User: The target is a halobacterial output domain-containing protein from Pseudoalteromonas, or possibly one domain of it: MEVRFEKTSIITLESLREPVLSEVSDALYALQAAPNIEALVSVLGDDVELVDDMHFNIAIKLNYQHVAACLKVELKNNEEVIVTLNSYD

The starting antibody Fv is: VH: QVQLQQSGSEMARPGASVKLPCKASGDTNFIDAFHWVKQRHGHGPEWIGNIYPQIFYINYAEKFKNKVTLTVDRSSRTVYMHLSRLTSEDSAVYYCTRYSELTYPQYWGQGTSLTVSS VL: DILMTQTPLSLPVSLGDQASISCRSSQNLLESDGYTYLEWYLQRPGQSPKLLIYKVSNRYSGVPDRFSGSGSGTDFTLKISRVEAEDLGIYYCFQDYDDYYTFGGGTKLEIK

Predicted complex (target, then binder):
């Protein structure tokens, strides 16, 4: 899927540090490589939370349980998404 | 201060490929995006694309999606622009620049002059 | 793609004149954070573009206060209150909206 960040999320992106930075990078790779949300779920499993027909979230977890960040994804169409990045740490 | 080192000039034949380096030196977190800009002689600048060197986030202008590939070597702090299937239309100066919407200082490389000739 | 249209294409001036350069975007550039990421650059002959103004109206470090930017939505203006010889060159507006980046076509500020 084609990914674009909301402008405010670029700020958060530029502030990331390890280990969160690598985990966000891996999630972005999976999101961009996936042709649709079903393919994404097959790769990321329960880290993907469906919100409604046009919205889902990707949890960025450390050590299996600690959610350090979240990608909030809005589907614009079948191949394009707008992403908001929230960092909790 | 960040300094961006580009090669001065490059020559290639039509149909070939070229790989243009942009090496960052000086104090940097190496997180902010690197942007590439094309400027043909006598023309205005054109934005090509950007790469965030520490994450998998790369954007291209539509015009350049099938021409350009951006890569990074984190160990050498070097971003590369790969140009494929060169034509005379690709003859230009190519600038790399570091750009952040928040922290701005904005830095420009000196540009690489690419000449594509038969 | 977002189009950026500059007027005039050429602006002949005498030193000491005021100059006004317009840039219009094909869509509203206001981001959800309440800012507009519209920039102005000057390119002198043989040089790379140099940043003058960011976020519509903020002067970059070292830029003289005779440069001012204004505007909102789709319409933006760069003003030079008193043109000096070092101000001659080509001015470009530049927009950044949700990772869509576009330069304007340029305005040449020249003597006479």
């Amino acid at each position: 899927m084609e990914v674009r960040f909301e402008k405010t999320s670029i700020i958060t992106l530029e502030s990331l540090r390890e280990p969160v930075l690598s985990e966000v990078s891996d999630a972005l790779y999976a999101l961009q490589a996936a042709p649709n949300i079903e393919a994404l779920v097959s790769v990321l499993g329960d880290d993907v939370e469906l919100v409604d027909d046009m919205h889902f979230n990707i949890a960025i977890k450390l050590n299996y349980q600690h959610v350090a960040a979240c990608l909030k994804v809005e589907l614009k169409n079948n191949e394009e998404v707008i992403v908001t990045l929230n960092s909790y740490d | 201060q960040v300094q961006l080192q580009q090669s001065g000039s490059e020559m290639a034949r039509p149909g070939a490929s070229v790989k243009l380096p942009c090496k960052a030196s000086g104090d940097t977190n190496f997180i902010d995006a690197f942007h590439w800009v094309k400027q043909r002689h006598g023309h205005g600048p054109e934005w090509i694309g950007n790469i965030y060197p520490q994450i998998f986030y790369i954007n291209y202008a539509e015009k350049f999606k099938n021409k350009v590939t951006l890569t990074v070597d984190r160990s050498s702090r070097t971003v590369y622009m790969h140009l494929s299937r060169l034509t005379s239309e690709d003859s230009a100066v190519y600038y790399c620049t570091r750009y952040s919407e928040l922290t701005y200082p904005q830095y420009w490389g000196q540009g690489t002059s690419l000449t594509v000739s038969s | 793609d977002i189009l950026m249209t500059q007027t005039p294409l050429s602006l002949p001036v005498s030193l000491g004149d005021q100059a006004s350069i317009s840039c219009r975007s094909s869509q509203n550039l206001l981001e959800s954070d309440g800012y507009t990421y519209l920039e102005w650059y000057l390119q002198r002959p043989g040089q790379s573009p140099k940043l003058l103004i960011y976020k519509v109206s903020n002067r970059y470090s070292g830029v003289p206060d005779r440069f001012s930017g204004s505007g909102s939505g789709t319409d933006f203006t760069l003003k030079i209150s008193r043109v000096e010889a070092e101000d001659l060159g080509i001015y470009y507006c530049f927009q950044d909206y949700d990772d869509y980046y576009t330069f304007g076509g340029g305005t040449k500020l020249e003597i006479k």

Where do they meet?

Advisor: All structures and binding effects here are computed, not measured. H: and L: mark the antibody's heavy and light chains, each numbered sequentially; unprefixed residues are the target's. The site spans a strand around R4 and F5, a helical stretch including K7, I10, L13 and E14, and helical residues from L21 to Q32.

User: What happens with D to E at position H:32, in CDR-H1, and F to N at H:56, in CDR-H2?

Advisor: Predicted binding is essentially unchanged, so the start remains the working design. H:D32 sits near the like-charged E14, which glutamate only grazes. Asparagine keeps phenylalanine's contact with Y29 and backbone hydrogen bond to Q32, trading packing against Q32 for a hydrogen bond to S25.

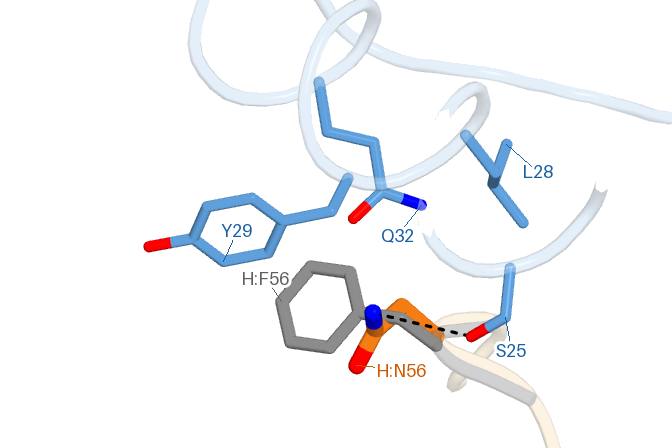
Close-up of F to N at H:56 with target S25, L28, Y29 and Q32, showing the old side chain in gray, the new in orange and the target's residues in blue. The close-ups each come from a single predicted structure, whose polar contacts are dashed; only those that persist from model to model count as bonds in the text.

User: And S to A at position H:100 with D to F at L:96, in the two CDR3 loops?

Advisor: This design scores below the start and is dropped. H:S100 hydrogen-bonds to E14 and L:D96 forms a salt bridge with K7. Neither new side chain can do the same, a possible cause, though no reliable pose emerges.

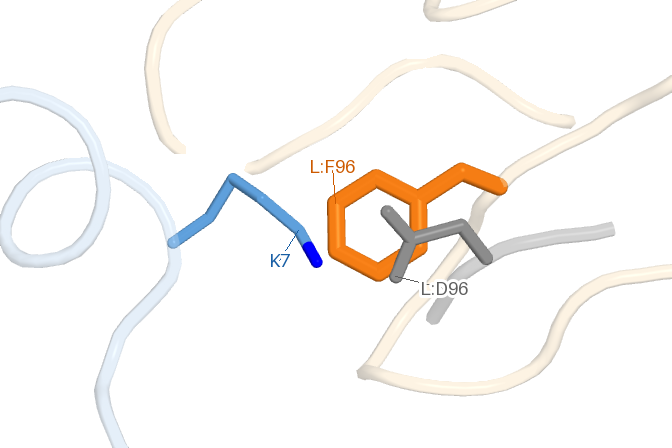
D to F at L:96, beside target K7.

User: What about Y to S at position H:52, S to P at H:100 and E to D at L:31?

Advisor: The modelled interaction gets much weaker, and none is kept. Originally H:Y52 and H:S100 contact E14, while L:E31, in CDR-L1, lies against K7. Losing a ring and stiffening a loop could both hurt, but the new arrangement is too uncertain to tell.

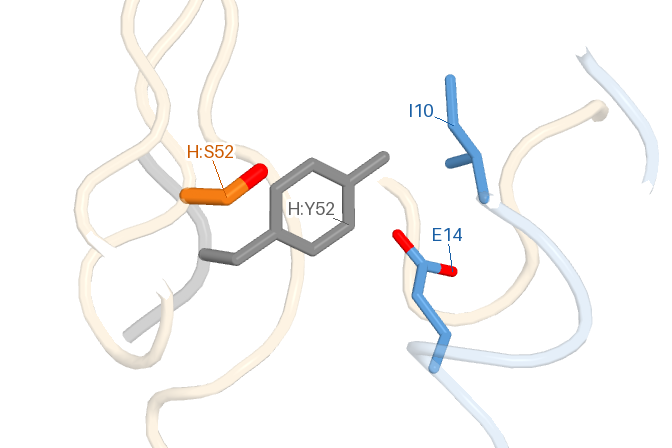
Y to S at H:52, with target I10 and E14.

User: Suppose we make D to F at position H:32, I to M at H:55 and Y to N at H:57?

Advisor: That is predicted to impair binding severely, so the start stays. Besides altering a neighbor of E14, it changes two CDR-H2 contacts: H:I55 rests on L13, L21 and S25, and H:Y57 covers V3 and F5 while hydrogen-bonding to the F5 backbone. Nonpolar fit may suffer, but there is no dependable pose to inspect.

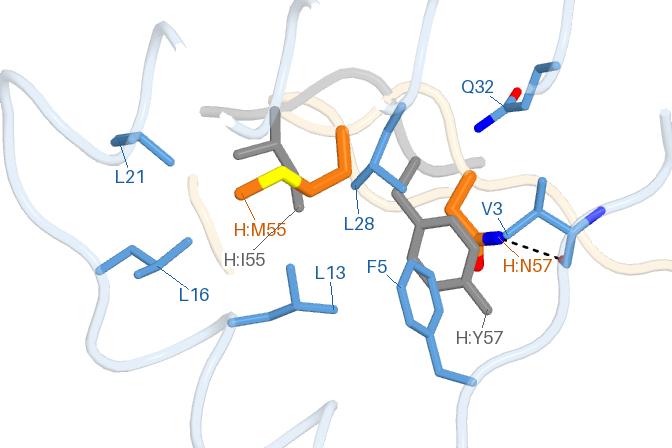
I to M at H:55 and Y to N at H:57, amid target V3, F5, L13, L16, L21, L28 and Q32.

User: How about Y to N at position H:57 with E to D at L:31?

Advisor: The pair is far less likely to bind, by the model, and is discarded without a credible pose. Asparagine probably cannot cover V3 and F5 as tyrosine does, though the shorter acid might also fit K7 poorly.

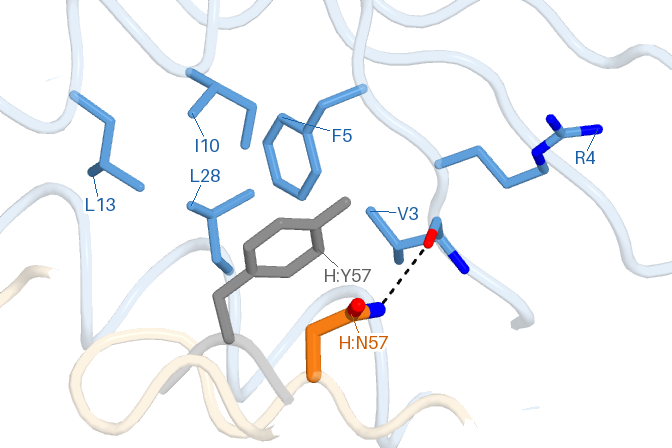
Y to N at H:57, among target V3, R4, F5, I10, L13 and L28.

User: What do E to Y at position L:31 and D to N at L:96 do?

Advisor: They are predicted to improve binding, and this becomes the working design. Tyrosine lies against K7 as glutamate does, but adds hydrogen bonds to E6 and the K7 backbone. It also removes a negative charge near the acidic E6. L:N96 exchanges the K7 salt bridge for a backbone hydrogen bond, so that bridge appears dispensable here.

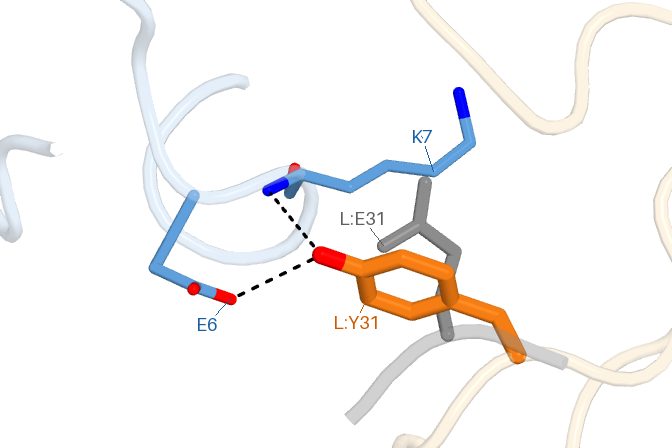
E to Y at L:31, next to target E6 and K7.

User: And Y to E at position H:52 with Y to P at L:100?

Advisor: This is expected to be a much weaker binder, so neither is retained. In the working design, H:Y52 touches L13 and L:Y100, in CDR-L3, touches R4. No trustworthy pose results; plausibly both rings are missed, and a new acid near E14 is unwelcome.

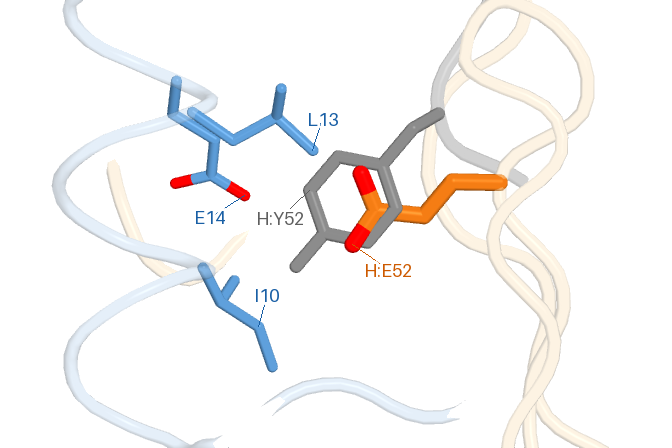
Y to E at H:52, with target I10, L13 and E14.

User: What of Y to F at position L:31 and Y to D at L:37, both in CDR-L1?

Advisor: They score about level with the working design, which stands. Phenylalanine loses tyrosine's hydrogen bonds but contacts K7 and T8, while L:D37 replaces packing on K7 with a salt bridge. Elsewhere, H:L102 meets E14 and L:D33 leaves T8. Gains and losses may cancel.

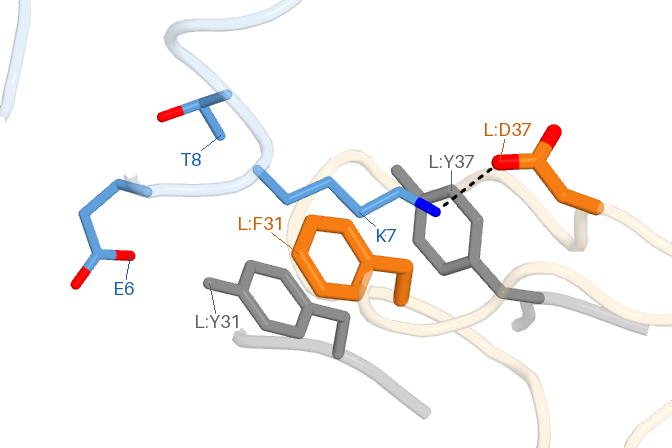
Y to F at L:31 and Y to D at L:37, near target E6, K7 and T8.

User: How do I to V at position H:55, F to N at H:56 and D to E at L:99 fare?

Advisor: The modelled interaction gets stronger, and all three join the working design. Their contacts hardly explain why: H:55 still touches L13 and S25, H:56 keeps its backbone hydrogen bond to Q32, and L:99, in CDR-L3, still lies against R4 and forms a salt bridge with it. L:Y31 does gain packing against E6.

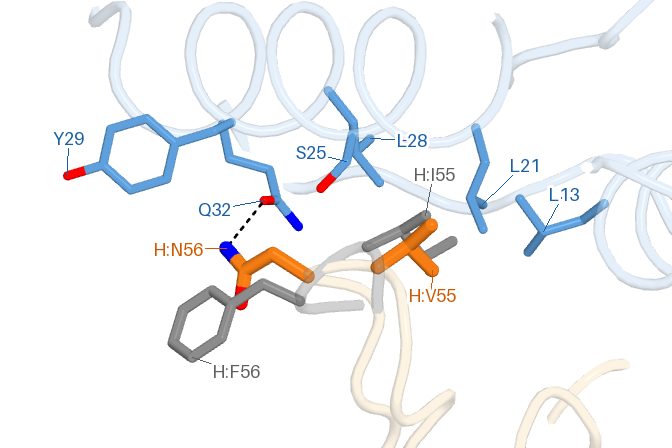
I to V at H:55 and F to N at H:56, with target L13, L21, S25, L28, Y29 and Q32.

User: And Y to F at position H:99, in CDR-H3, with Y to H at L:31?

Advisor: The design scores below the working design and is set aside. Either ring at H:99 merely brushes E14. Histidine at L:31 keeps only the packing against K7, losing both hydrogen bonds and the contacts with E6 and T8. That seems the likelier cause, although H:L102 gains contact with I11.

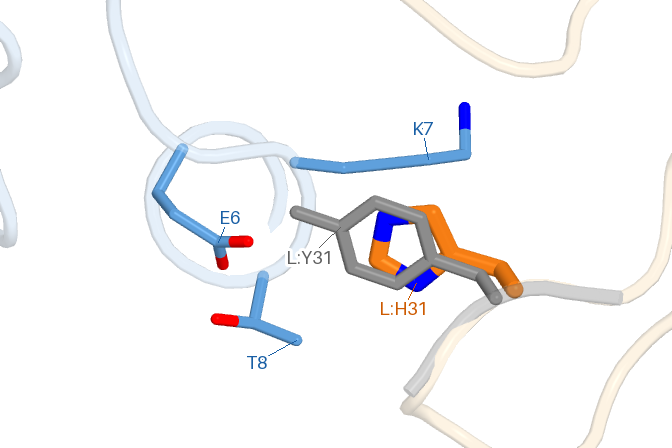
Y to H at L:31, beside target E6, K7 and T8.

User: What about D to E at position H:32 with Y to F at H:52?

Advisor: This is expected to be a stronger binder and becomes the working design. Phenylalanine retains tyrosine's contacts with I10, L13 and E14. The longer acid now packs against E14, perhaps holding its charge farther away. H:A33 gains a backbone hydrogen bond to E14 as H:E101 and H:L102 lose theirs, and L:Y100 loses a hydrogen bond to R4. Since H:E32 also appears in an earlier neutral pair, its own contribution is unclear.

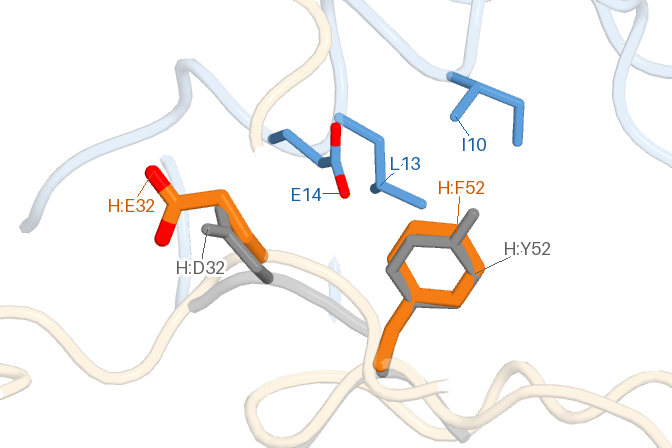
Y to F at H:52 and D to E at H:32, with target I10, L13 and E14.

User: Then F to I at position H:52 and E to D at H:101?

Advisor: Binding is predicted to be greatly impaired, so both are rejected. Aspartate preserves the salt bridge from CDR-H3 to K7 and adds contact with I11. Isoleucine reaches I10 but no longer L13 or E14, suggesting that a broad ring fits better. H:N56 also loses its hydrogen bonds to Q32, and H:I31 its contact with R17.

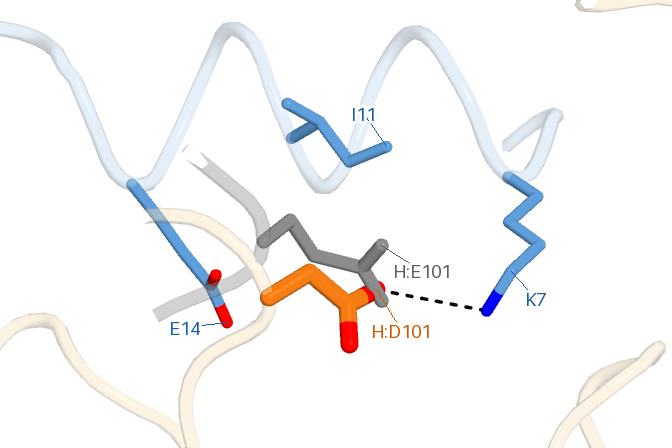
E to D at H:101, with target K7, I11 and E14.

User: How does Y to D at position L:31 do with E to D at L:99?

Advisor: It is less likely to bind, by the model, and the working design stays. L:D31 still touches K7 but gives up T8 and both hydrogen bonds, and places an acid near E6. L:D99 keeps the R4 salt bridge without the packing. Both side chains may be too short.

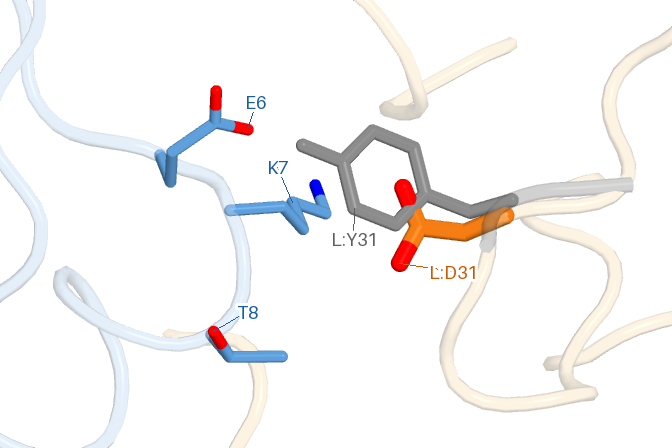
Y to D at L:31, near target E6, K7 and T8.

User: What about E to D at position H:32, F to Y at H:52 and L to I at H:102?

Advisor: The modelled interaction gets weaker, so none carries forward. H:D32 again brings like charge close to E14, and H:Y52 holds I10 and L13 but not E14. The backbone hydrogen bond to E14 passes from H:A33 to H:E101. Isoleucine adds E14 and S15 to leucine's contact with I11, apparently without making up for the two reversions.

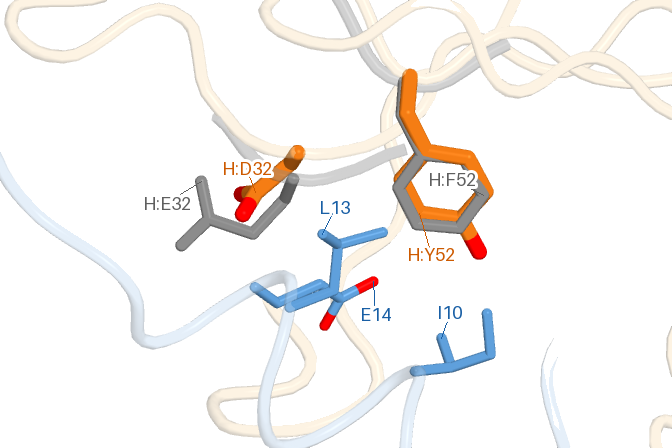
F to Y at H:52 and E to D at H:32, with target I10, L13 and E14.

User: And F to W at position H:52, N to Q at H:56 and D to L at L:33?

Advisor: These score below the working design and are left out. Tryptophan keeps phenylalanine's contacts and adds a hydrogen bond to E14. Glutamine touches Y29 but retains only the backbone hydrogen bond to Q32, and leucine rests on T8 as aspartate does. L:Y100 gains contact with R4 while H:I31 loses R17. These mixed changes give no clear explanation.

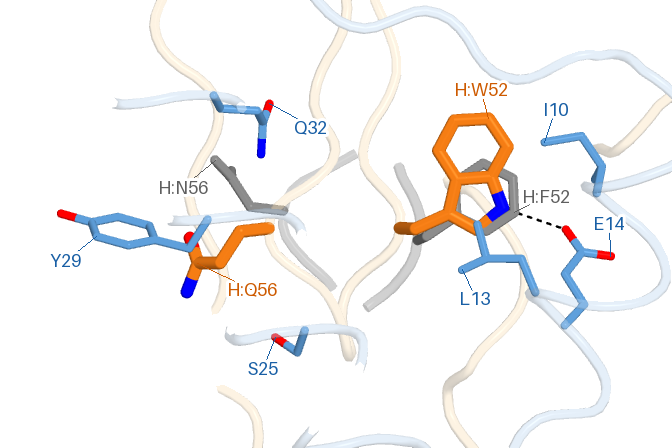
F to W at H:52 and N to Q at H:56, with target I10, L13, E14, S25, Y29 and Q32.

User: Which design is best overall?

Advisor: The one carrying H:E32, H:F52, H:V55, H:N56, L:Y31, L:N96 and L:E99. It is expected to be a far stronger binder than the start, with a confidently modelled interface: VH: QVQLQQSGSEMARPGASVKLPCKASGDTNFIEAFHWVKQRHGHGPEWIGNIFPQVNYINYAEKFKNKVTLTVDRSSRTVYMHLSRLTSEDSAVYYCTRYSELTYPQYWGQGTSLTVSS VL: DILMTQTPLSLPVSLGDQASISCRSSQNLLYSDGYTYLEWYLQRPGQSPKLLIYKVSNRYSGVPDRFSGSGSGTDFTLKISRVEAEDLGIYYCFQNYDEYYTFGGGTKLEIK

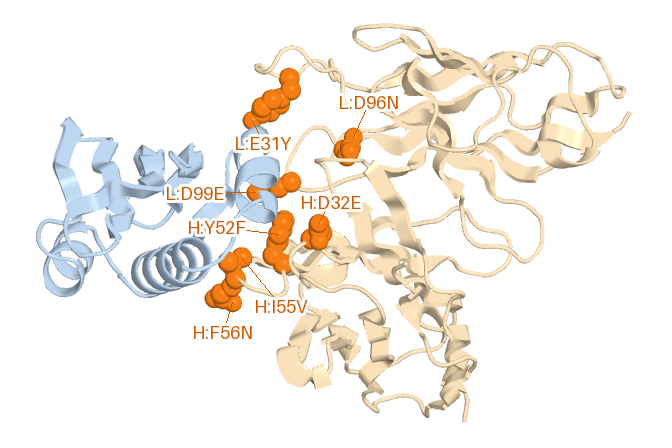
The whole final complex, with the target pale blue, the binder pale orange and side chains that differ from the start as orange spheres.

User: So what does this target want from a binder?

Advisor: Replacements come in groups, so individual preferences are inferences. The predictions favor rings at three positions: phenylalanine at H:52 across I10, L13 and E14; tyrosine at H:57 along R4, F5 and I10; and tyrosine at L:31 against E6, K7 and T8, where phenylalanine is tolerated alongside L:D37.

Around them, they favor a compact nonpolar side chain at H:55 against L13, S25 and L28, asparagine at H:56 for Q32, and a neutral amide at L:96 near K7. Glutamates at L:99 and H:101 pair with R4 and K7, and glutamate appears preferable to aspartate at H:32 beside E14.

They disfavor designs with nonaromatic residues at H:52 or H:57, aspartate or histidine at L:31, or proline at H:100 or L:100. Extra contacts alone do not ensure better predicted binding, as the design with H:W52 shows.